# Designing a minibinder for a sigma-70 region 4 protein

The target is an RNA polymerase sigma-70 region 4 domain-containing protein from Eubacteriales.

Target sequence: MINENDENLYKRVEGMLYHYTSNKIRIENKKIDLEELENDYRGVGSITYEERSQPTNAFSSSVENEILKRDEKIIRLRNEIKMIQNQILRIDNAMKELKDYERSLIELKYFKKVNHEKIADELGFEVESIASMKSRIINKLVPLIY

Starting binder: MIRWSDLSPEKQDLVDEIFQVLYKLHKKGVSPAISKGNPHPEPGPYMNMQAILAMDADELREALRILEERLEEARRQ

The two are predicted to dock like this:
Amino acid sequence: MINENDENLYKRVEGMLYHYTSNKIRIENKKIDLEELENDYRGVGSITYEERSQPTNAFSSSVENEILKRDEKIIRLRNEIKMIQNQILRIDNAMKELKDYERSLIELKYFKKVNHEKIADELGFEVESIASMKSRIINKLVPLIY
Amino acid sequence: MIRWSDLSPEKQDLVDEIFQVLYKLHKKGVSPAISKGNPHPEPGPYMNMQAILAMDADELREALRILEERLEEARRQ
């Protein structure tokens, strides 16, 4: 019986669900940042012009360093976006395996962050049952996500 | 208190289906009360979960059959 690993994964899934909606926003903001960096990188007018008009090795090395820094930022942003997208995709796939009442409970609890009395009213269950139903559904999601 | 994890896989599946049908009935505004094959549920829009978890497999199958018939009737208006 390995309850510590199961409890750790349970809490990780709760965190993933809790941050789901904010993570979607973070993706969109990071995509805006990435587009801005890519436009600056390809918008080469002043850098290209300055490089051709300044014939010193010190200038050429400074321009190379700036290009490398921008490339690093672009790679980092792409990786961050991909990591968050993969996390959301895992949640979306796991949610497809839930019955309608199970999915609605997770959406209300973690995405909309509604209290248990309102969840109970919306779903038609006893309020005292929501916590145990939630726990069962999270445990069902754990092996679907991990 | 009967825990979900104590149920056999067959009972867990039956209870899952019952909760799904109860949810659908609730969304249609139809009472979940069952007059056959089941102890009388409490009055109101909610089913007692511990009563459902205490049923044996035959009781669960009969409850599911009754609830599915009620849902089908509700779909026909």

The structures and binding outcomes here are computed predictions, with no experimental measurements behind them.

## Design 1

Binder D16, in helix 1, touches target K99, hydrogen-bonds to Y101 and salt-bridges R136, close to the like-charged E102. Binder loop residue E42 has no steady contact. Are D to L at position 16 and E to P at position 42 tolerated without loss of predicted affinity?

Result: No, it falls sharply, and no reliable binding arrangement emerges. Leucine cannot make aspartate's polar bonds, a likely cost, though proline may also distort the loop. The starting binder remains the best design so far.

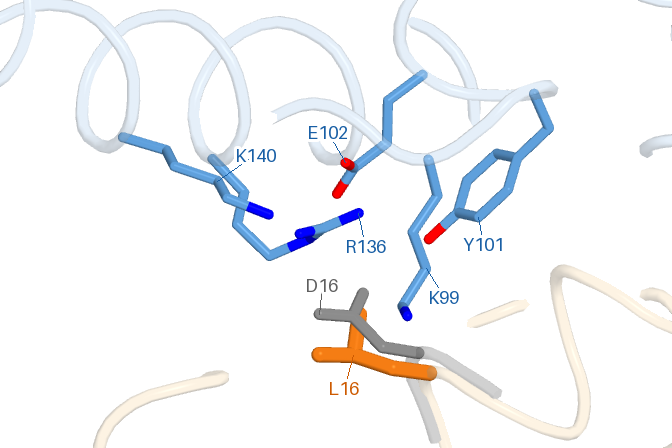
D to L at binder position 16 near target K99, Y101 and R136, with the old side chain gray, the new one orange and target residues blue. Only one of the repeated predictions is pictured each time, with dashes for its possible hydrogen bonds; only those that persist from model to model count as bonds in the text.

## Design 2

Binder K27 salt-bridges target E122, and binder M49, in helix 2, rests against target S129 and M133. Is predicted binding worse or better with K to R at position 27 and M to R at position 49?

Result: Much worse, so both are dropped. R27 finds no steady partner. R49 keeps target S129 and hydrogen-bonds to S132 but leaves M133, suggesting that charge suits this spot poorly.

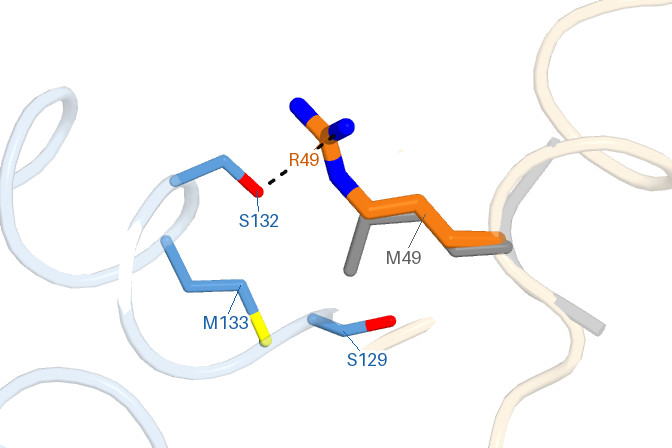
M to R at binder position 49, with target S129, S132 and M133.

## Design 3

Binder E17 salt-bridges target K99, while binder E42 lacks a lasting partner. Are E to D at position 17 and E to G at position 42 harmful or helpful to the modelled complex?

Result: Neither; the pair is roughly neutral and is not kept. D17 preserves the bridge, so a shorter acid apparently suffices. G42 stays free, and binder Y46 gains contact with target E126.

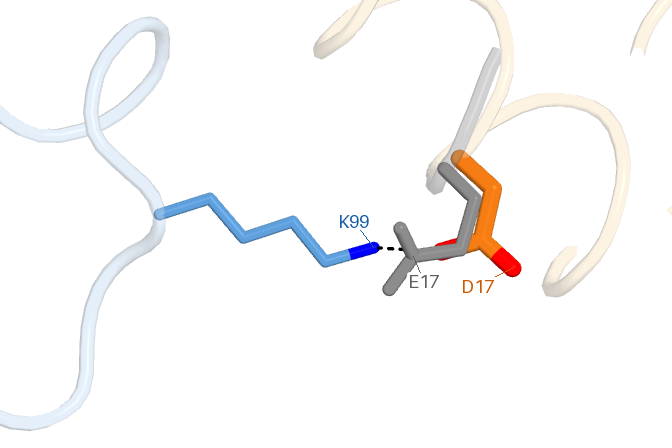
E to D at binder position 17, with target K99.

## Design 4

Binder E17 pairs with target K99, and binder loop residue Y46 has no consistent contact. Are E to D at position 17 and Y to F at position 46 tolerated without loss of predicted affinity?

Result: Yes, with affinity about unchanged, and neither is adopted. D17 again holds the bridge. F46 also lacks steady contact, so the tyrosine hydroxyl seems dispensable here.

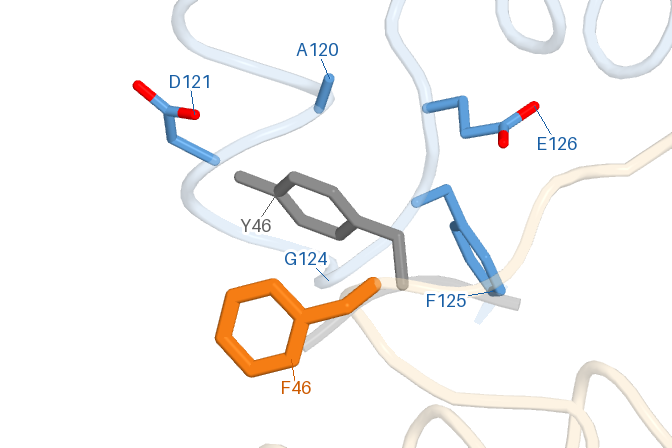
Y to F at binder position 46, with target D121, G124, F125 and E126.

## Design 5

Binder loop residue N48 hydrogen-bonds to target E126, and binder M49 lies against target S129 and M133. Is predicted binding worse or better with N to S at position 48 and M to L at position 49?

Result: Better, and this becomes the best design so far. S48 only grazes target E126, and L49 retains just S129. However, binder Q12 gains a hydrogen bond to target R136, and binder Y46 meets target E126. The pair may let the binder settle more favorably, but neither substitution can be credited alone.

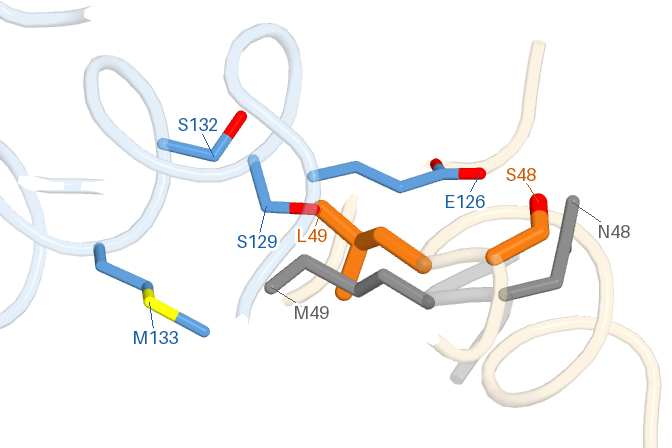
N to S at binder position 48 and M to L at 49, with target E126, S129 and M133.

## Design 6

In helix 1, binder F19 nestles against target Y101, F125 and M133. Binder Y23 contacts target D100, Y101 and L123 and hydrogen-bonds to S104. Are F to Y at position 19 and Y to R at position 23 harmful or helpful to the modelled complex?

Result: Very harmful, leaving no trustworthy placement, so design 5 stands. A hydroxyl in a hydrophobic patch and the loss of a well-packed ring are both plausible causes.

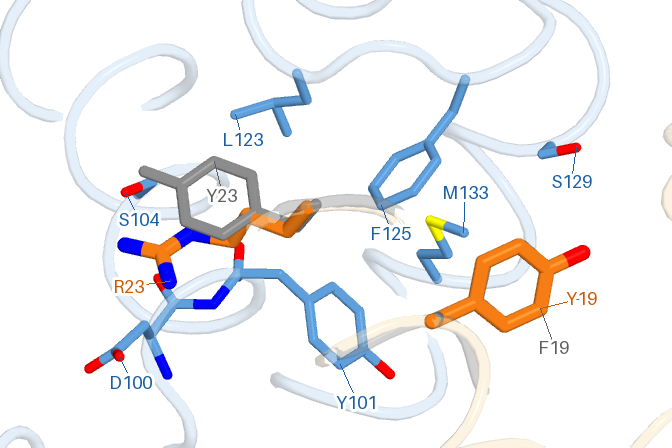
F to Y at binder position 19 and Y to R at 23, overlaid on the earlier pose, with target Y101, L123 and F125.

## Design 7

Binder Q12, in helix 1, hydrogen-bonds to target R136. Binder D16 engages target K99 and Y101 and now salt-bridges K140. Are Q to A at position 12 and D to L at position 16 tolerated without loss of predicted affinity?

Result: No, the loss is large and the binder's placement uncertain, so both are discarded. L16 has now fared badly with two different companions, which points toward a need for the aspartate.

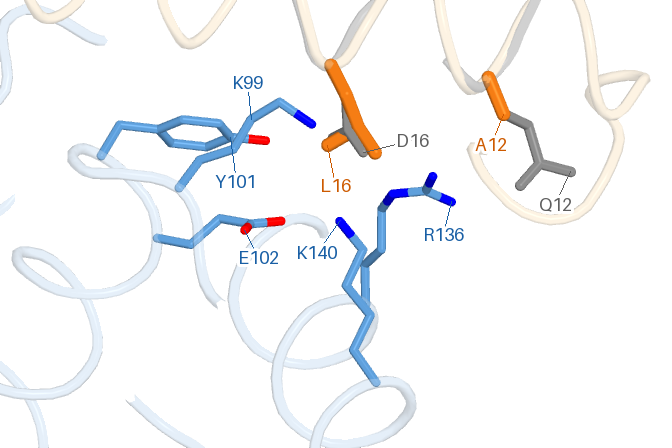
Q to A at binder position 12 and D to L at 16, overlaid on the earlier pose, with target Y101, R136 and K140.

## Design 8

Binder E17 bridges to target K99, and binder L49 touches target S129. Is predicted binding worse or better with E to F at position 17 and L to I at position 49?

Result: Much worse; design 5 stays. F17 touches target K99 without pairing charges, and I49 contacts F125 and S129. Binder W4, Q12 and D16 lose their links to target M133, R136 and K140, respectively. The missing charge or isoleucine's branching near the backbone may shift the binder.

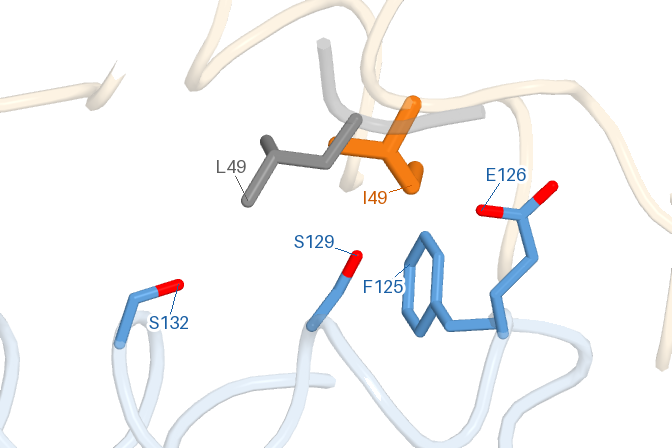
L to I at binder position 49, with target F125 and S129.

## Design 9

Binder D16 touches target K99 and bonds to Y101 and K140, while binder S48 brushes target E126. Are D to E at position 16 and S to D at position 48 harmful or helpful to the modelled complex?

Result: Harmful, and neither is kept. E16 bridges target R136 and K140 but loses the Y101 hydrogen bond, so length probably matters alongside charge. D48 barely reaches target E126, which could repel it.

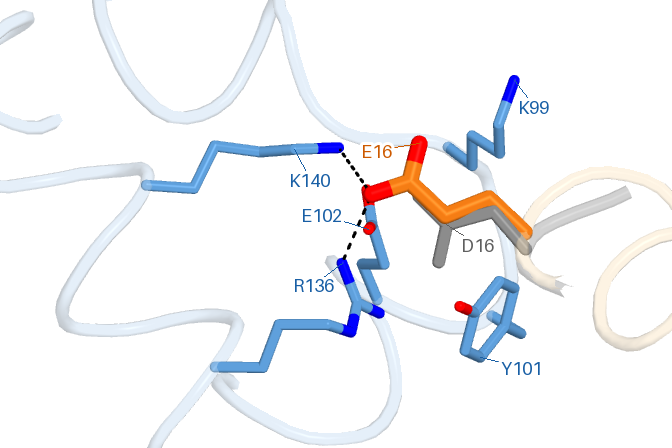
D to E at binder position 16, with target Y101, R136 and K140.

## Design 10

Binder W4, in a loop, leans on target M133 and R136, and binder L49 on target S129. Are W to L at position 4 and L to N at position 49 tolerated without loss of predicted affinity?

Result: No, affinity drops, and design 5 stands. L4 keeps only target R136. N49 hydrogen-bonds to target E126 and S129, but binder Y46 leaves target G124 and F125. The added polar bonds apparently fail to repay the lost packing.

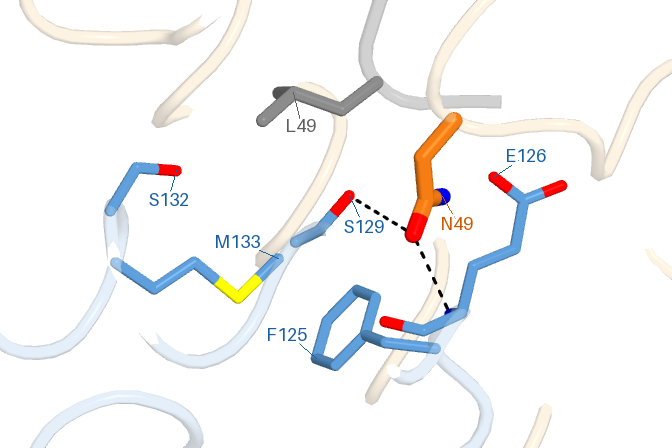
L to N at binder position 49, with target E126 and S129.

## Design 11

Binder L22, in helix 1, skims target F125, as binder S48 does target E126. Is predicted binding worse or better with L to V at position 22 and S to P at position 48?

Result: Worse, so both are dropped. V22 sits against target F125 and P48 hardly meets E126, while binder W4, Q12 and D16 each lose a contact. Valine's weaker helix preference or proline's rigidity could be responsible.

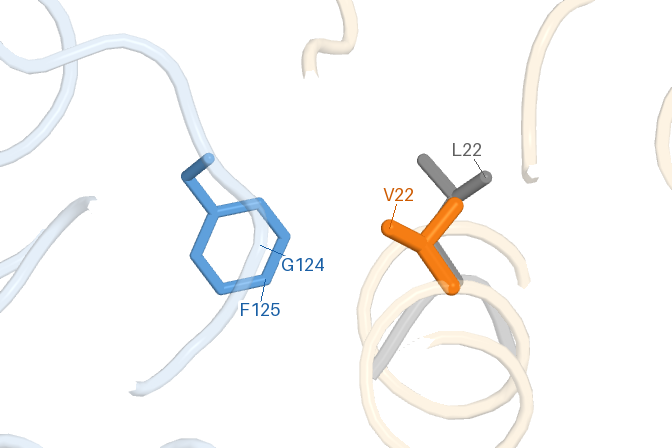
L to V at binder position 22, with target G124 and F125.

## Design 12

Binder K27 pairs with target E122, and binder L49 rests on target S129. Are K to H at position 27 and L to F at position 49 harmful or helpful to the modelled complex?

Result: Harmful; design 5 remains. H27 scarcely reaches target E122. F49 touches target S129 and S132 and bonds through its backbone to E126, but binder Q12, D16 and Y46 each lose a contact. The ring may be too bulky.

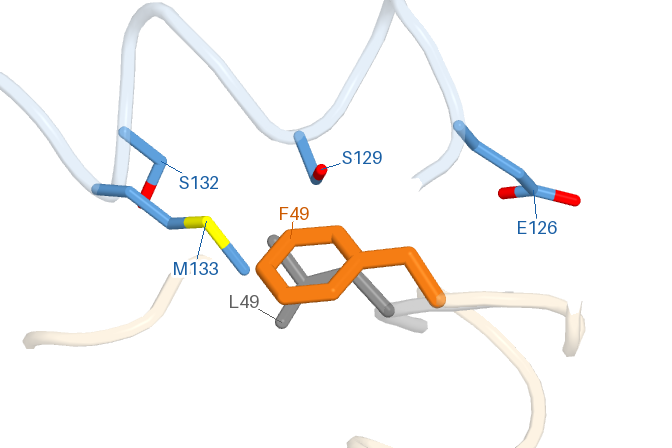
L to F at binder position 49, with target E126, S129 and S132.

## Design 13

Binder D16 interacts with target K99, Y101 and K140, and binder L22 lightly touches target F125. Are D to Y at position 16 and L to S at position 22 tolerated without loss of predicted affinity?

Result: No, it falls steeply, with no dependable complex, and both are discarded. A large, uncharged ring probably cannot replace the acid, and serine may also weaken helix 1.

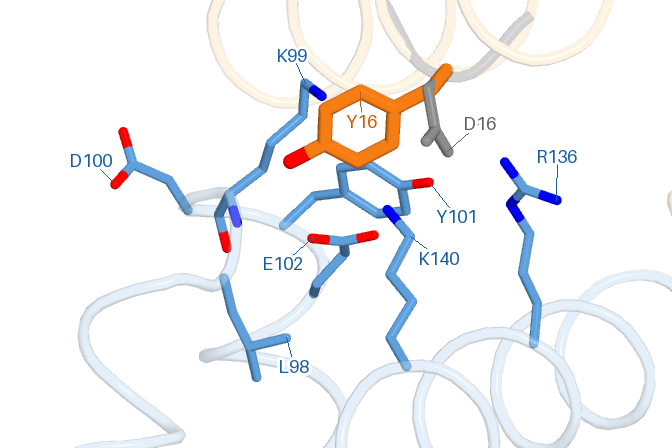
D to Y at binder position 16, overlaid on the earlier pose, with target K99, Y101 and K140.

## Design 14

Binder F19 contacts target Y101, F125 and M133, and binder L49 contacts target S129. Is predicted binding worse or better with F to S at position 19 and L to A at position 49?

Result: Much worse; design 5 stands. S19 no longer reaches target M133, A49 has only a backbone bond to target E126, and binder D16 loses its bond to target Y101. Shrinking both hydrophobic side chains likely leaves gaps.

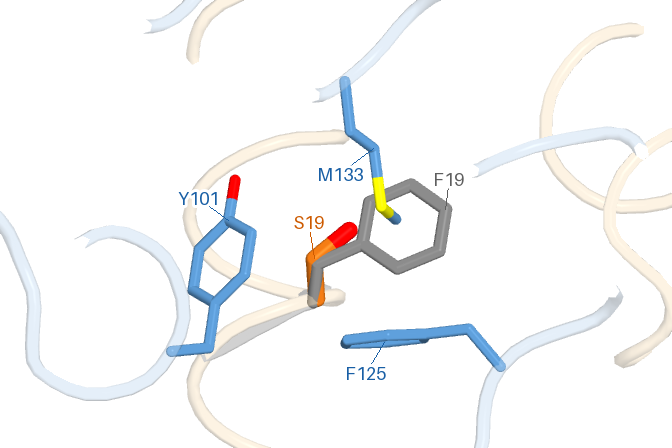
F to S at binder position 19, with target Y101, F125 and M133.

## Design 15

Binder H26, in helix 1, hydrogen-bonds to the backbone of target D121 and E122 and touches L123 and G124. Binder L49 meets target S129. Are H to L at position 26 and L to V at position 49 harmful or helpful to the modelled complex?

Result: Harmful, so neither is adopted. L26 keeps only target L123, and V49 retains S129. Leucine's side chain cannot bond to the target's backbone, a likely cost, though valine may contribute.

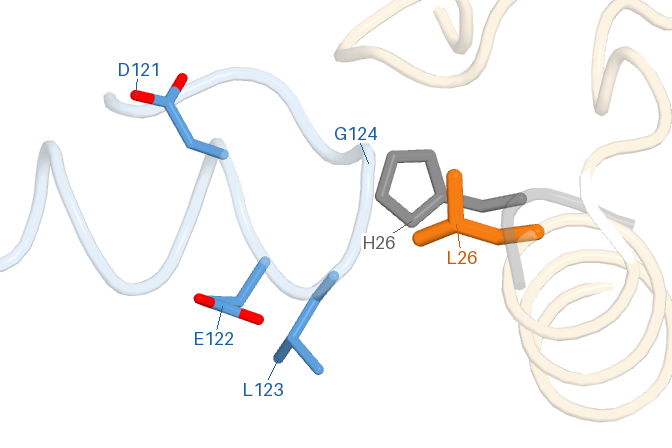
H to L at binder position 26, with target D121, E122, L123 and G124.

## Design 16

Binder F19 sits among target Y101, F125 and M133, while binder loop residue S31 has no steady partner. Are F to M at position 19 and S to N at position 31 tolerated without loss of predicted affinity?

Result: Yes, and affinity even improves, making this the best design so far. M19 keeps the same partners, and N31 grazes target G124. Binder L22 settles on target F125, binder Y46 trades target E126 for D121, and binder M47 bonds backbone to backbone with target G124. Binder Y23 loses its hydrogen bond to target S104, and binder W4 leaves target M133. Flexible methionine may permit a closer fit, though its effect is not separated from N31's.

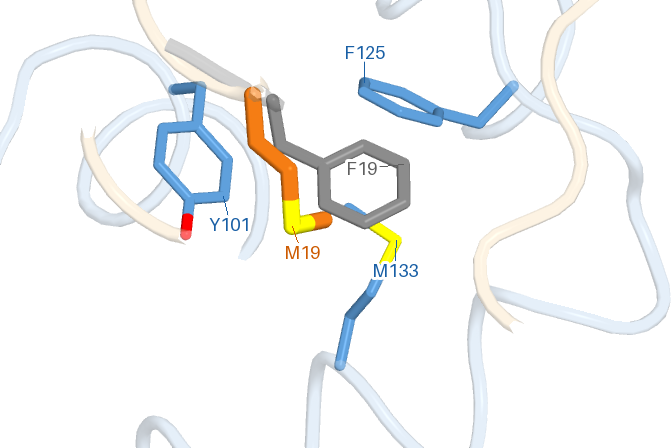
F to M at binder position 19, with target Y101, F125 and M133.

## Design 17

Binder D16 bonds to target Y101 and now bridges both R136 and K140. Binder M19 touches target Y101, F125 and M133. Is predicted binding worse or better with D to A at position 16 and M to Y at position 19?

Result: Much worse, with no reliable bound arrangement; design 16 stays. Removing the acid and adding a hydroxyl at 19 both echo earlier losses, so either could be responsible.

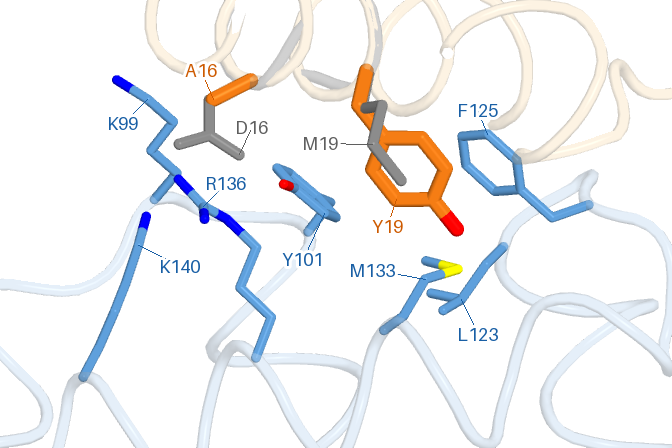
D to A at binder position 16 and M to Y at 19, overlaid on the earlier pose, with target Y101, F125 and R136.

## Design 18

Binder K27 salt-bridges target E122, and binder S48 now rests on target E126. Are K to T at position 27 and S to G at position 48 harmful or helpful to the modelled complex?

Result: Neither; they are roughly neutral, and design 16 stands. T27 has no steady contact, and G48 just brushes target E126 and S129. The bridge therefore seems dispensable, hinting that position 49 caused the losses in designs 2 and 12.

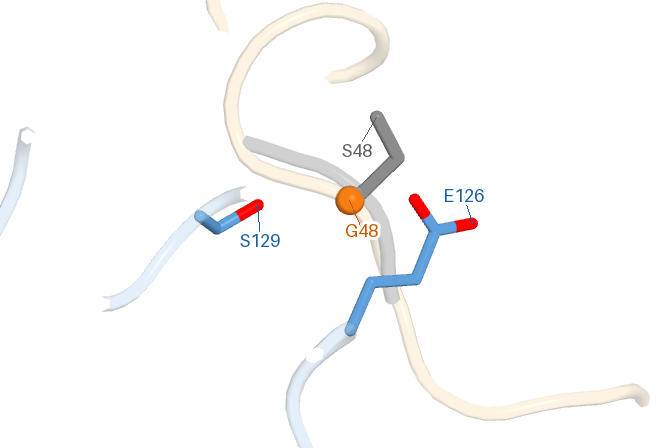
S to G at binder position 48, with target E126 and S129.

## Design 19

Binder Q20, in helix 1, touches target K99 and hydrogen-bonds to the D100 side chain and the backbone of D100 and Y101. Binder S48 contacts target E126. Are Q to D at position 20 and S to N at position 48 tolerated without loss of predicted affinity?

Result: No, affinity declines, and both are dropped. N48 hydrogen-bonds to target E126. D20 keeps the backbone bonds but puts its negative charge beside target D100, and that repulsion is a plausible cause.

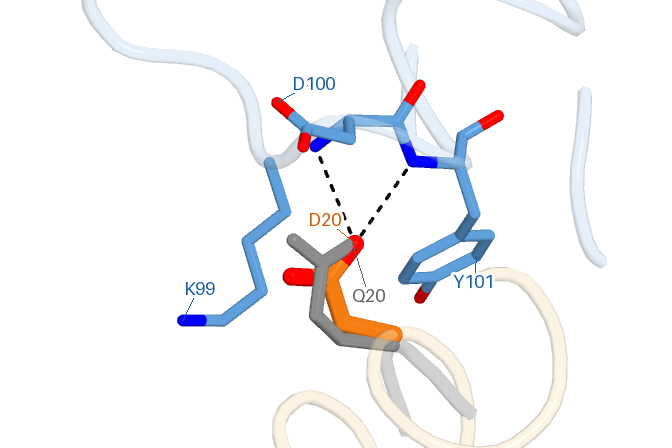
Q to D at binder position 20, with target K99, D100 and Y101.

## What the predictions favor

Design 16 is the best overall, predicted to bind far better than the start, with a confidently modelled interface. It carries F to M at position 19, S to N at 31, N to S at 48 and M to L at 49.

Final binder: MIRWSDLSPEKQDLVDEIMQVLYKLHKKGVNPAISKGNPHPEPGPYMSLQAILAMDADELREALRILEERLEEARRQ

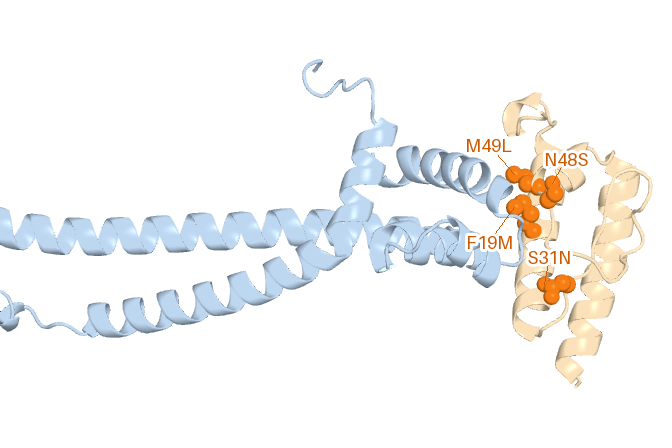
The final complex, with the target pale blue, the binder pale orange and side chains that differ from the start as orange spheres.

Because substitutions came in pairs, preferences at single positions are inferences. Helix 1 carries most of the interface. The predictions favor aspartate at binder position 16, facing target Y101, R136 and K140, and either acid at 17, facing target K99. At 19 they favor a sizeable hydrophobic side chain, methionine or phenylalanine, against target Y101, F125 and M133. They also support keeping binder Q20 beside target D100, binder Y23 against target Y101 and L123, and binder H26 on the target's backbone at D121 and E122.

Binder residues 46 to 49 form a second patch along target G124 to S129, where the predictions favor a small residue at 48 and leucine at 49. The salt bridge from binder position 27 appears optional.

The predictions argue against replacing the aspartate at binder position 16, adding a hydroxyl at 19, placing an acid at 20 or 48, and using charged, polar, small, aromatic or beta-branched side chains at 49.